# A helical minibinder against a phage head-tail adapter protein

The site on this phage head-tail adapter protein posed a problem of mixed chemistry. Its strands and loops set hydrophobic and aromatic side chains beside charged ones, so a binder had to cover nonpolar surface while leaving polar groups either a partner or access to water. Nothing was measured in a laboratory: the structures were predicted, and every outcome was judged by computation.

Target sequence: MMAFNLLKPTSNGENELGQEIFEYKQVAVFLGYMDMLDGSESTDKLANIADSTHVILTKDRTVNAEIEDKIEVNGKTYEVTYVDDPVNIGHHLEIYVKGAH

Starting binder, 94 residues: GDRILSKKEIKAEFKAIFDTLFNLMDLASLYKLPDDKQMGIEMFNSFKKKVEATPQEGMAKLFRNMRKDLKKAAKKVKKEAKEAAAANGGKPPN

A model of the two together, with the target as the first chain:
């Protein structure tokens, strides 16, 4: 079981051109399991899932992960590509992510 | 033979099966059994795909087969956790 840090983009003022500046800040920690995707999911799923490298499995239904959020684990940062509630049962979440730099 | 489960019954069975899967992965993680943890993740992914592909009429048979697989996996993981604990004074390894 691994601990995951959920990072959300937070407005941090504007630059000199009036463009909004965003900073990613940790808003939650949750427990789960991470698995590498082998590409078989892309044939039956949304394009966002096809772009994903890993899936995170968690029982924590309080996690409010959204597309373009970031998740940090073991010193690596991933971008959330899709969040699935399998069969809409409300039991667990499957958070699809793609590898960061 | 199998009766058609109601949607409420399907939700209850899904919850029971996936609670058991998470508990097995948690146990394998606590006792540092990486092969069993990975087996649990693979079963999780396999079960999810089967549930999504199975019509309501087939769910009773599907959940029965899943419980059979879970019973075998649980026996294996509990035995190995017990052996790991015995080697570490009755406690999970560091």
């Amino acid at each position: 079981m691994m601990a995951f840090n959920l990072l959300k983009p937070t407005s941090n003022g504007e630059n000199e051109l009036g463009q909004e500046i965003f900073e990613y800040k940790q808003v939650a920690v949750f427990l789960g399991y991470m698995d590498m995707l082998d590409g078989s999911e892309s044939t039956d799923k949304l394009a966002n899932i096809a772009d994903s490298t890993h899936v995170i499995l968690t029982k924590d239904r309080t996690v409010n992960a959204e597309i373009e959020d970031k998740i940090e684990v073991n010193g690596k940062t991933y971008e959330v590509t899709y969040v699935d509630d399998p069969v809409n049962i409300g039991h667990h979440l499957e958070i699809y992510v793609k590898g960061a730099h | 033979g199998d009766r058609i489960l109601s949607k409420k019954e399907i939700k209850a069975e899904f919850k029971a099966i996936f609670d058991t899967l998470f508990n097995l992965m948690d146990l394998a993680s606590l006792y540092k059994l990486p092969d069993d943890k990975q087996m649990g993740i693979e079963m999780f992914n396999s079960f999810k795909k089967k549930v999504e592909a199975t019509p309501q009429e087939g769910m009773a048979k599907l959940f029965r087969n899943m419980r059979k697989d879970l019973k075998k996996a649980a026996k294996k993981v509990k035995k190995e956790a017990k052996e790991a604990a015995a080697a570490n004074g009755g406690k999970p390894p560091n």

The binder presented two helices. Helix 1 ran from the target loop bearing V87, I89, H91 and H92 toward target Y33, while helix 2 faced target D35, D84 and E94. Each mutant was made from the working design, meaning the best one so far, and compared with it.

## Helix 1, from the histidine loop to target Y33

Binding with F18→P, in helix 1, was predicted to worsen. The phenylalanine had rested against target H92, whereas the mutant could not be placed reliably on the target. Proline removed the aromatic ring and lacked the backbone NH that a helix uses for hydrogen bonding, so either lost packing or a distorted helix may have been responsible.

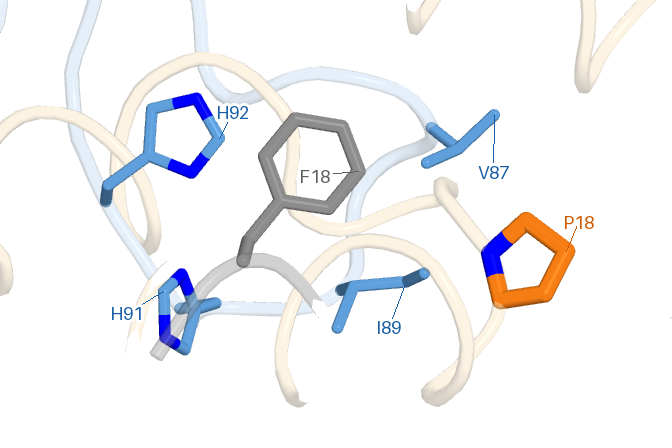
F18→P overlaid on the earlier pose near target V87, I89, H91 and H92, with the old side chain gray, the new one orange and target residues blue. In every panel, a dashed line is a polar contact in that particular model; the description keeps to bonds found in a majority of the models.

In silico, D26→V, further along helix 1, lowered affinity for the target. The aspartate had touched target M1, hydrogen-bonded to Y33 and formed a salt bridge with K59. No dependable bound arrangement emerged for the mutant, plausibly because valine's side chain offered neither charge nor a hydrogen-bond acceptor.

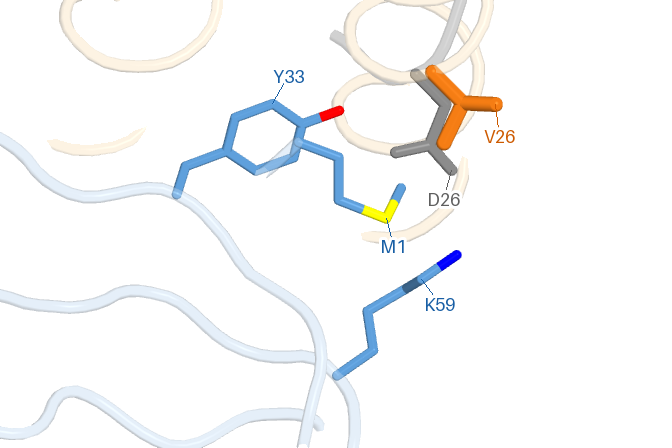
D26→V overlaid on the earlier pose, with target M1, Y33 and K59.

## Polar contacts on both helices

Introducing N45→R in helix 2 gave a large improvement in predicted binding. Asparagine had only hydrogen-bonded to target D35. Arginine lay against target D35 and V55, formed salt bridges with D35 and E41, and hydrogen-bonded to the backbone of M36; binder Q38 also gained a hydrogen bond to D35. A long nonpolar stem with a positive tip apparently suited this acidic patch, and the mutant became the working design.

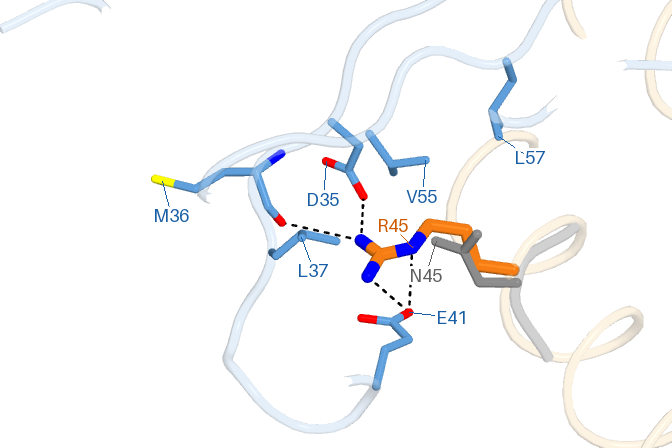
N45→R among target D35, M36, E41 and V55.

Put simply, D26→L made the modelled binder stick far less tightly. As with valine, the helix 1 aspartate that had engaged target M1, Y33 and K59 gave way to a hydrocarbon, and the binder's placement became uncertain. Leucine generally suits helices better than valine, so the missing carboxylate seemed a likelier common cause than poor helix formation.

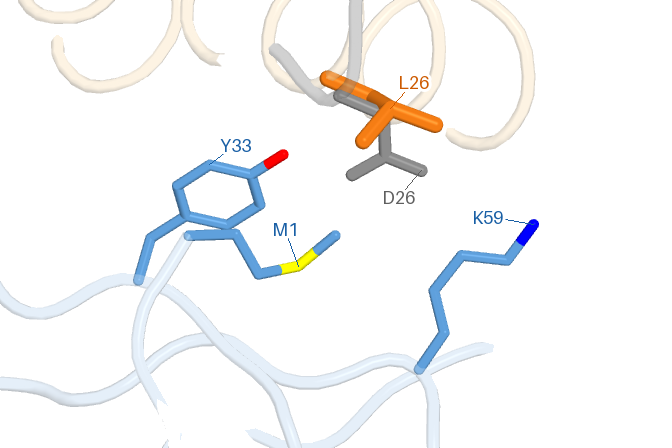
D26→L beside target M1, Y33 and K59.

The predicted interaction of the K49→G mutant lost strength against the working design. This helix 2 lysine had hydrogen-bonded to target S40, while glycine made no lasting contact. The lost bond may have mattered, as may glycine's flexibility, which tends to destabilize a helix.

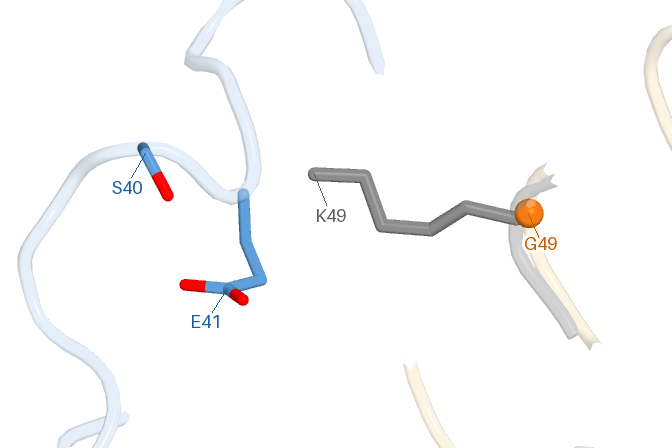
K49→G near target S40 and E41.

Against the working design, R45→F was predicted to leave a much poorer binder. From helix 2, the ring reached target V55 and L57, but arginine's salt bridges to D35 and E41 and its bond to the M36 backbone were gone. Binder Q38 also lost its bond to target D35. Hydrophobic contact seemed a poor substitute for that polar network.

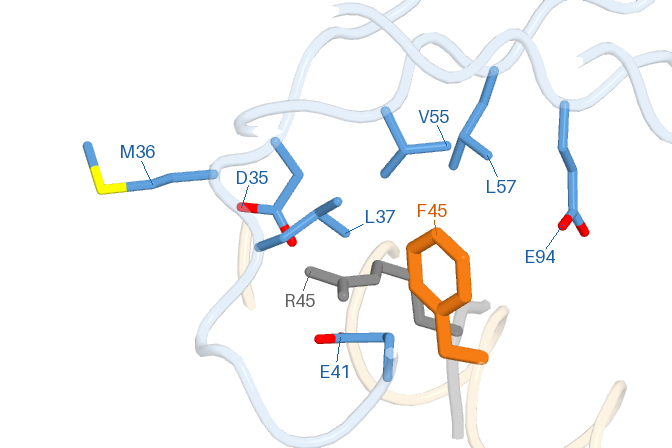
R45→F with target D35, E41, V55 and L57.

Computed binding with R45→L, at the same position, worsened. Leucine kept the contact with target V55 but none of arginine's polar interactions. It appeared to imitate the stem of arginine while offering nothing to the neighboring target acids.

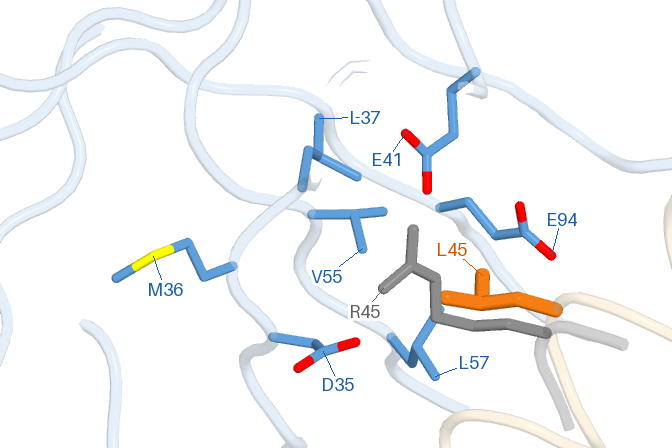
R45→L with target D35, M36, E41 and V55.

In silico, D26→W in helix 1 sharply lowered affinity. The aspartate's links to target Y33 and K59 had no identifiable replacement, since the complex could not be modelled with confidence. Tryptophan's bulk may have added a penalty, but nonpolar residues of quite different sizes had now fared badly here, again suggesting a need for aspartate's polar chemistry.

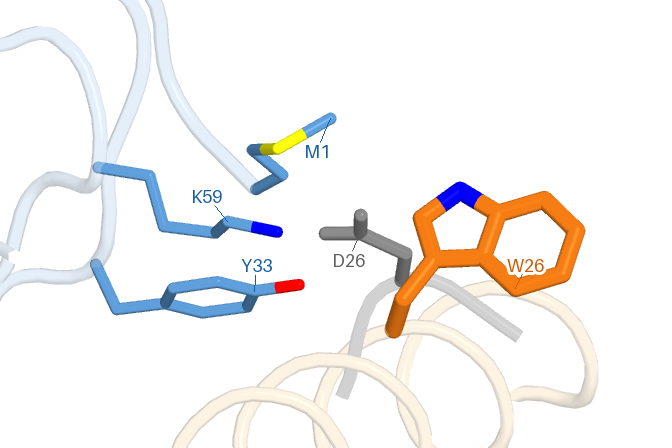
D26→W beside target M1, Y33 and K59.

## The strand surface around target L57 and E94

Introducing F22→T + K48→E brought a steep decline in predicted binding. In helix 1, F22 had nestled among target Y33, L57, T58, K59, H91 and H92. In helix 2, K48 had formed salt bridges with target D84 and E94 and a hydrogen bond to Y96. The mutant had no trustworthy docked position. Threonine probably left a gap and glutamate probably repelled the acids, but their effects could not be separated.

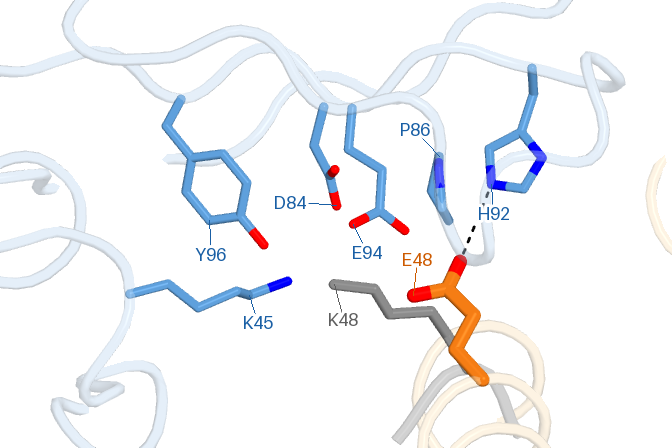
The K48→E swap near target D84, P86, E94 and Y96.

Put simply, F22→K + F44→E was expected to make the binder hold on far more weakly. The rings, one on each helix, had both met target L57 and H92, with F22 also reaching Y33 and H91. How the mutant would sit was unresolved. Burying charges in place of aromatic rings was a likely cost, although neither swap was tested alone.

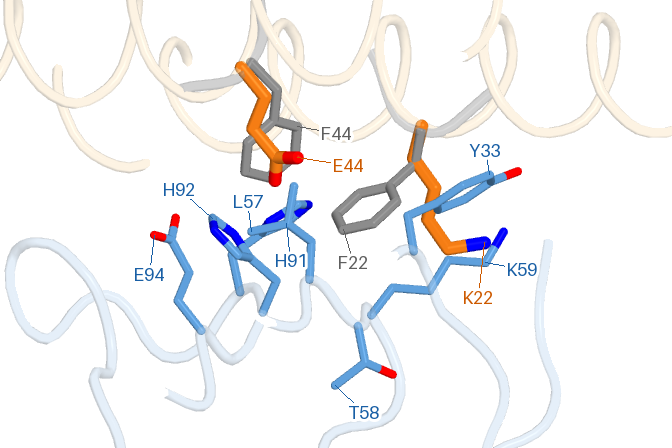
F22→K + F44→E overlaid on the earlier pose, with target Y33, L57, H91 and H92.

The modelled interaction of the R45→H mutant was weaker than that of the working design. Histidine hydrogen-bonded to target D35 and touched L57, but the salt bridges from this helix 2 position disappeared. Being shorter and mostly uncharged at neutral pH, it presumably could not span the acidic patch as arginine had.

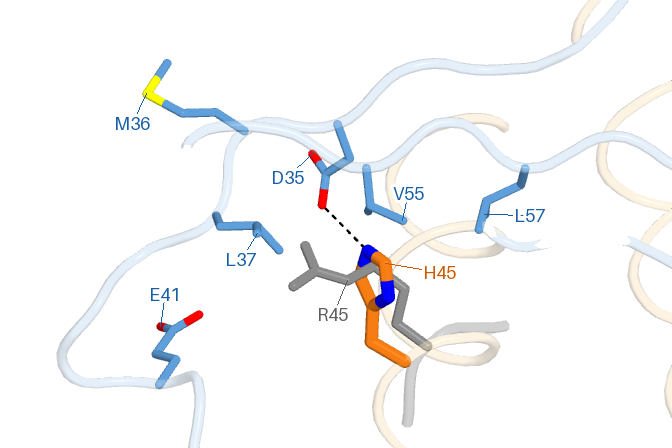
R45→H near target D35, E41 and L57.

## Packing around the target's histidines and Y33

Against the working design, F18→W in helix 1 was predicted to give a far poorer binder. Tryptophan kept the contact with target H92 and added H91, yet other pairings vanished: binder F14 with target H92, binder K15 with target I89, and the packing of binder R45 against target D35. The larger ring may have pushed the binder out of its fit.

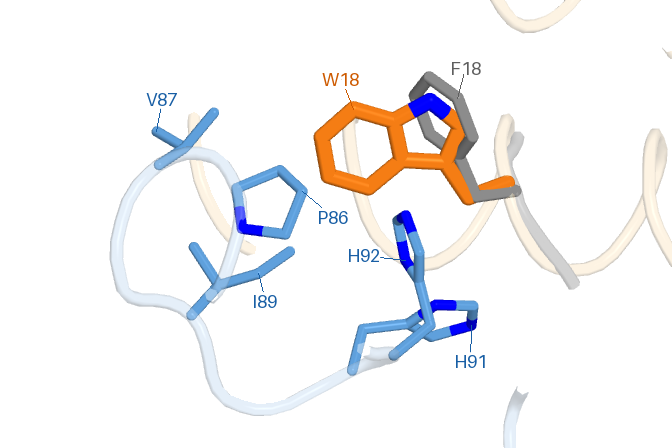
F18→W against target P86, V87, I89, H91 and H92.

Predicted binding with E42→D + F44→L, both in helix 2, improved. E42 had made no persistent contact, whereas D42 sat near the like charge of target D35. Leucine kept phenylalanine's contact with target L57 but not H92. Binder V51 gained contact with target V87, while binder D26 lost its salt bridge to target K59 and binder R45 its bond to the target M36 backbone. These contacts did not readily explain the gain, and neither swap could be credited alone. Both were carried forward.

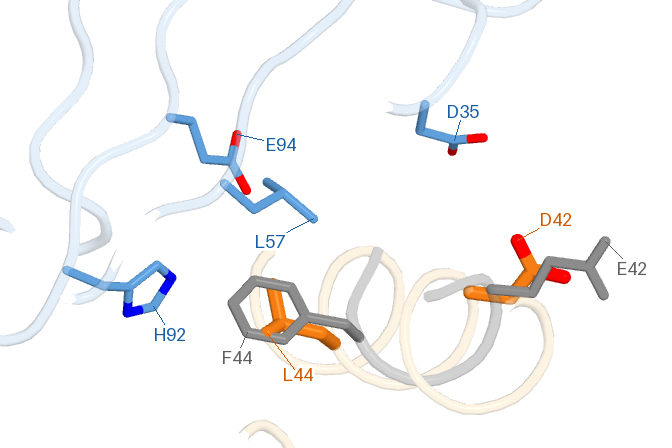
E42→D + F44→L with target D35, L57, H92 and E94.

In silico, M25→W in helix 1 greatly reduced affinity. Tryptophan preserved methionine's packing and backbone hydrogen bond with target Y33 and also reached L57, and binder F18 gained target V87. However, binder F22 parted from target Y33, binder K15 from target H91, and binder Q38 from target D35. The rigid indole probably displaced neighbors that flexible methionine had accommodated.

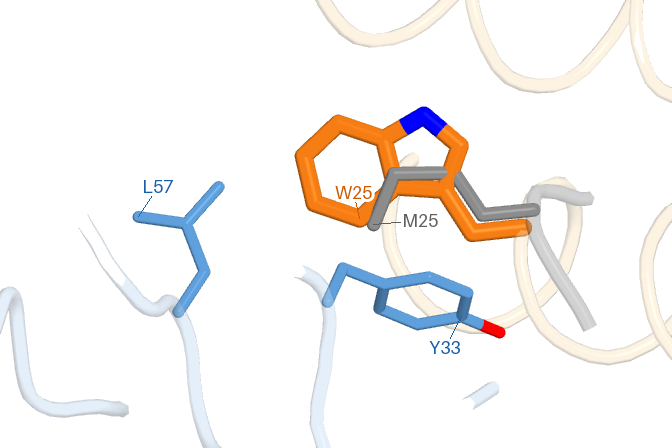
M25→W beside target Y33 and L57.

Introducing D19→Q in helix 1 produced a decline in computed binding. Glutamine touched and hydrogen-bonded to target H91 just as aspartate had, and binder D26 even regained its salt bridge with target K59. The contacts therefore left the result unexplained, though a short, charged acceptor may have suited the histidine better.

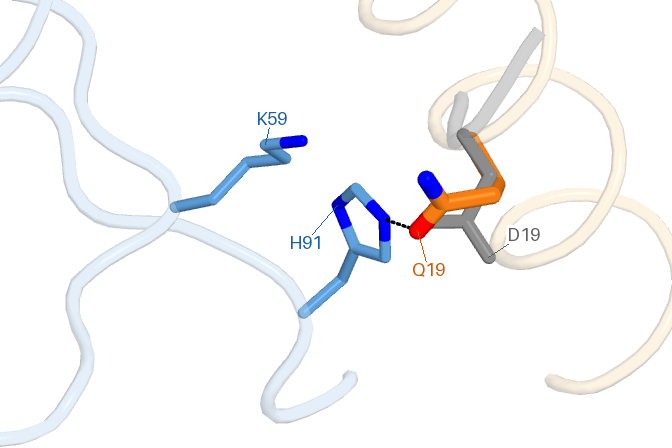
D19→Q near target K59 and H91.

## The target's V87 loop and nearby acids

Put simply, F14→V in helix 1 made the modelled binder stick more tightly. Phenylalanine had touched target V87, I89, H91 and H92, and valine kept only V87 and I89. Binder F18, a turn away, now reached target P86 and V87, and binder S29 met target Y33. Binder K15 and L44 lost contact with target H91 and L57, respectively, while binder K48 was no longer near the like charge of target K45. The smaller residue may have let F18 settle against the loop. This mutant became the working design.

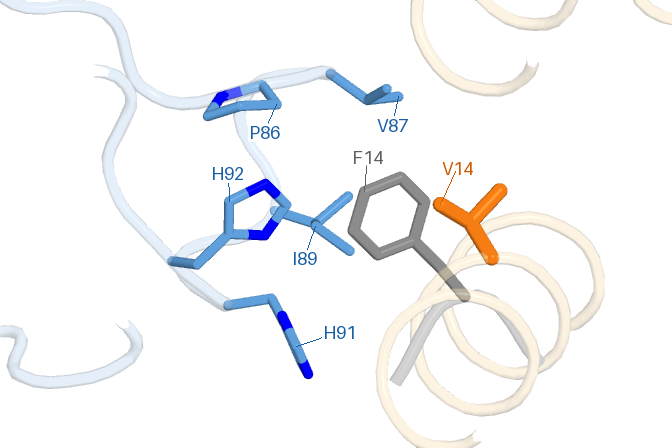
F14→V with target P86, V87, I89, H91 and H92.

The predicted interaction of the V51→K mutant lost much of the working design's strength. This helix 2 valine had leaned on target V87, whereas lysine found no regular partner. Binder L44 also lost target H92, and binder R45 lost the links it had by then formed with target E94 and Y96. A small hydrophobic contact may thus have helped to position the helix.

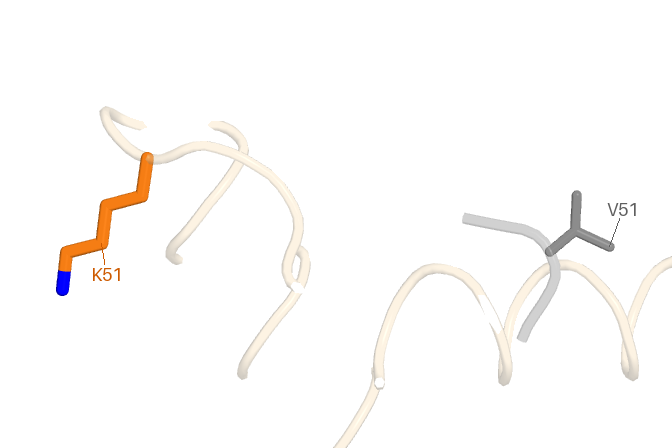
V51→K, with the earlier binder overlaid on the new pose and no target residue near enough to draw.

Against the working design, K7→E + K48→R was predicted to leave binding about unchanged. Position 7, in helix 1, had no steady partner before or after. In helix 2, arginine reproduced lysine's salt bridges with target D84 and E94 and its contact with P86, suggesting that either cation could serve. Binder L44 lost target H92, and binder E52 lost a bond to the backbone of target V87. The swaps were not kept.

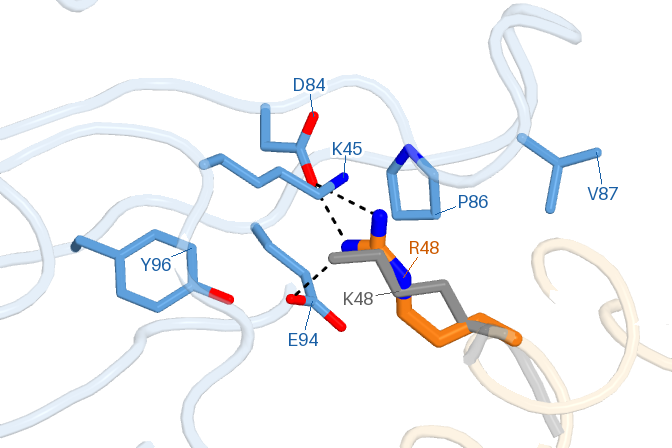
The K48→R swap near target D84, P86, E94 and Y96.

Computed binding with F18→Y, in helix 1, held about level. Tyrosine covered target P86, V87, I89, H91 and H92, as phenylalanine had. Binder L44 shifted from target H92 to L57, and binder R45 exchanged target E94 and Y96 for D35. Keeping the six-membered ring apparently preserved the fit, with no clear benefit from the hydroxyl, and F18 stayed.

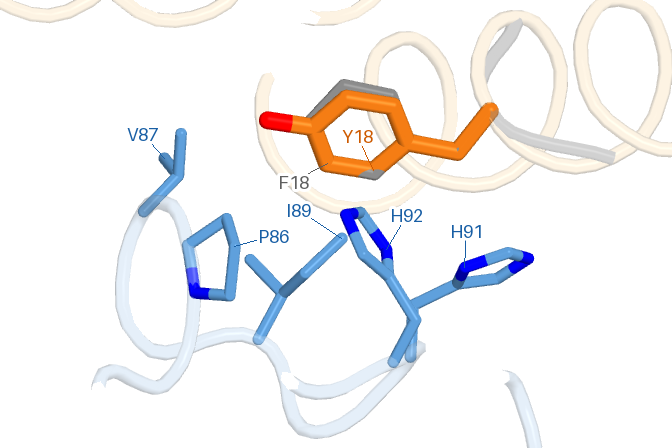
F18→Y against target P86, V87, I89, H91 and H92.

## The interface as a whole

The best design overall carried F14→V + E42→D + F44→L + N45→R. Its predicted binding was far better than that of the start, and its interface was modelled with confidence.

Final sequence: GDRILSKKEIKAEVKAIFDTLFNLMDLASLYKLPDDKQMGIDMLRSFKKKVEATPQEGMAKLFRNMRKDLKKAAKKVKKEAKEAAAANGGKPPN

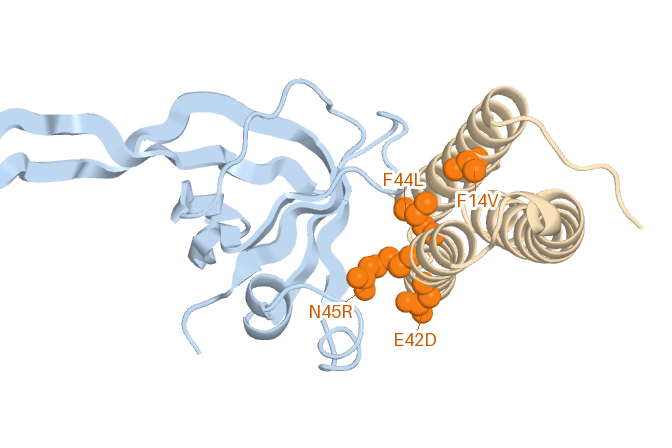
The final complex, with the target pale blue, the binder pale orange and side chains that differ from the start as orange spheres.

On binder helix 1, the predictions favored a compact valine at 14 and phenylalanine or tyrosine at 18, against the target loop from P86 to H92. They preferred aspartate at 19 for target H91, and methionine at 25 and aspartate at 26 around target Y33. Binder F22 sat centrally among the target's L57, Y33 and histidines, although it was changed only in paired swaps.

On helix 2, they favored arginine at 45 and a positive side chain at 48 facing the target's acids, with the evidence for 48 also coming from pairs. Lysine was preferred to glycine at 49, where it ultimately paired with target E41, and valine to lysine at 51, beside target V87. Binder D42 and L44 were supported only together.

The predictions disfavored proline at binder position 18, tryptophan at 18 or 25, nonpolar residues at 26 or 45, and charges in place of hydrophobic contacts. Overall, they favored moderately sized nonpolar side chains on the target's loop and strands, aspartates toward its H91 and Y33, and long positive side chains over its acidic patch.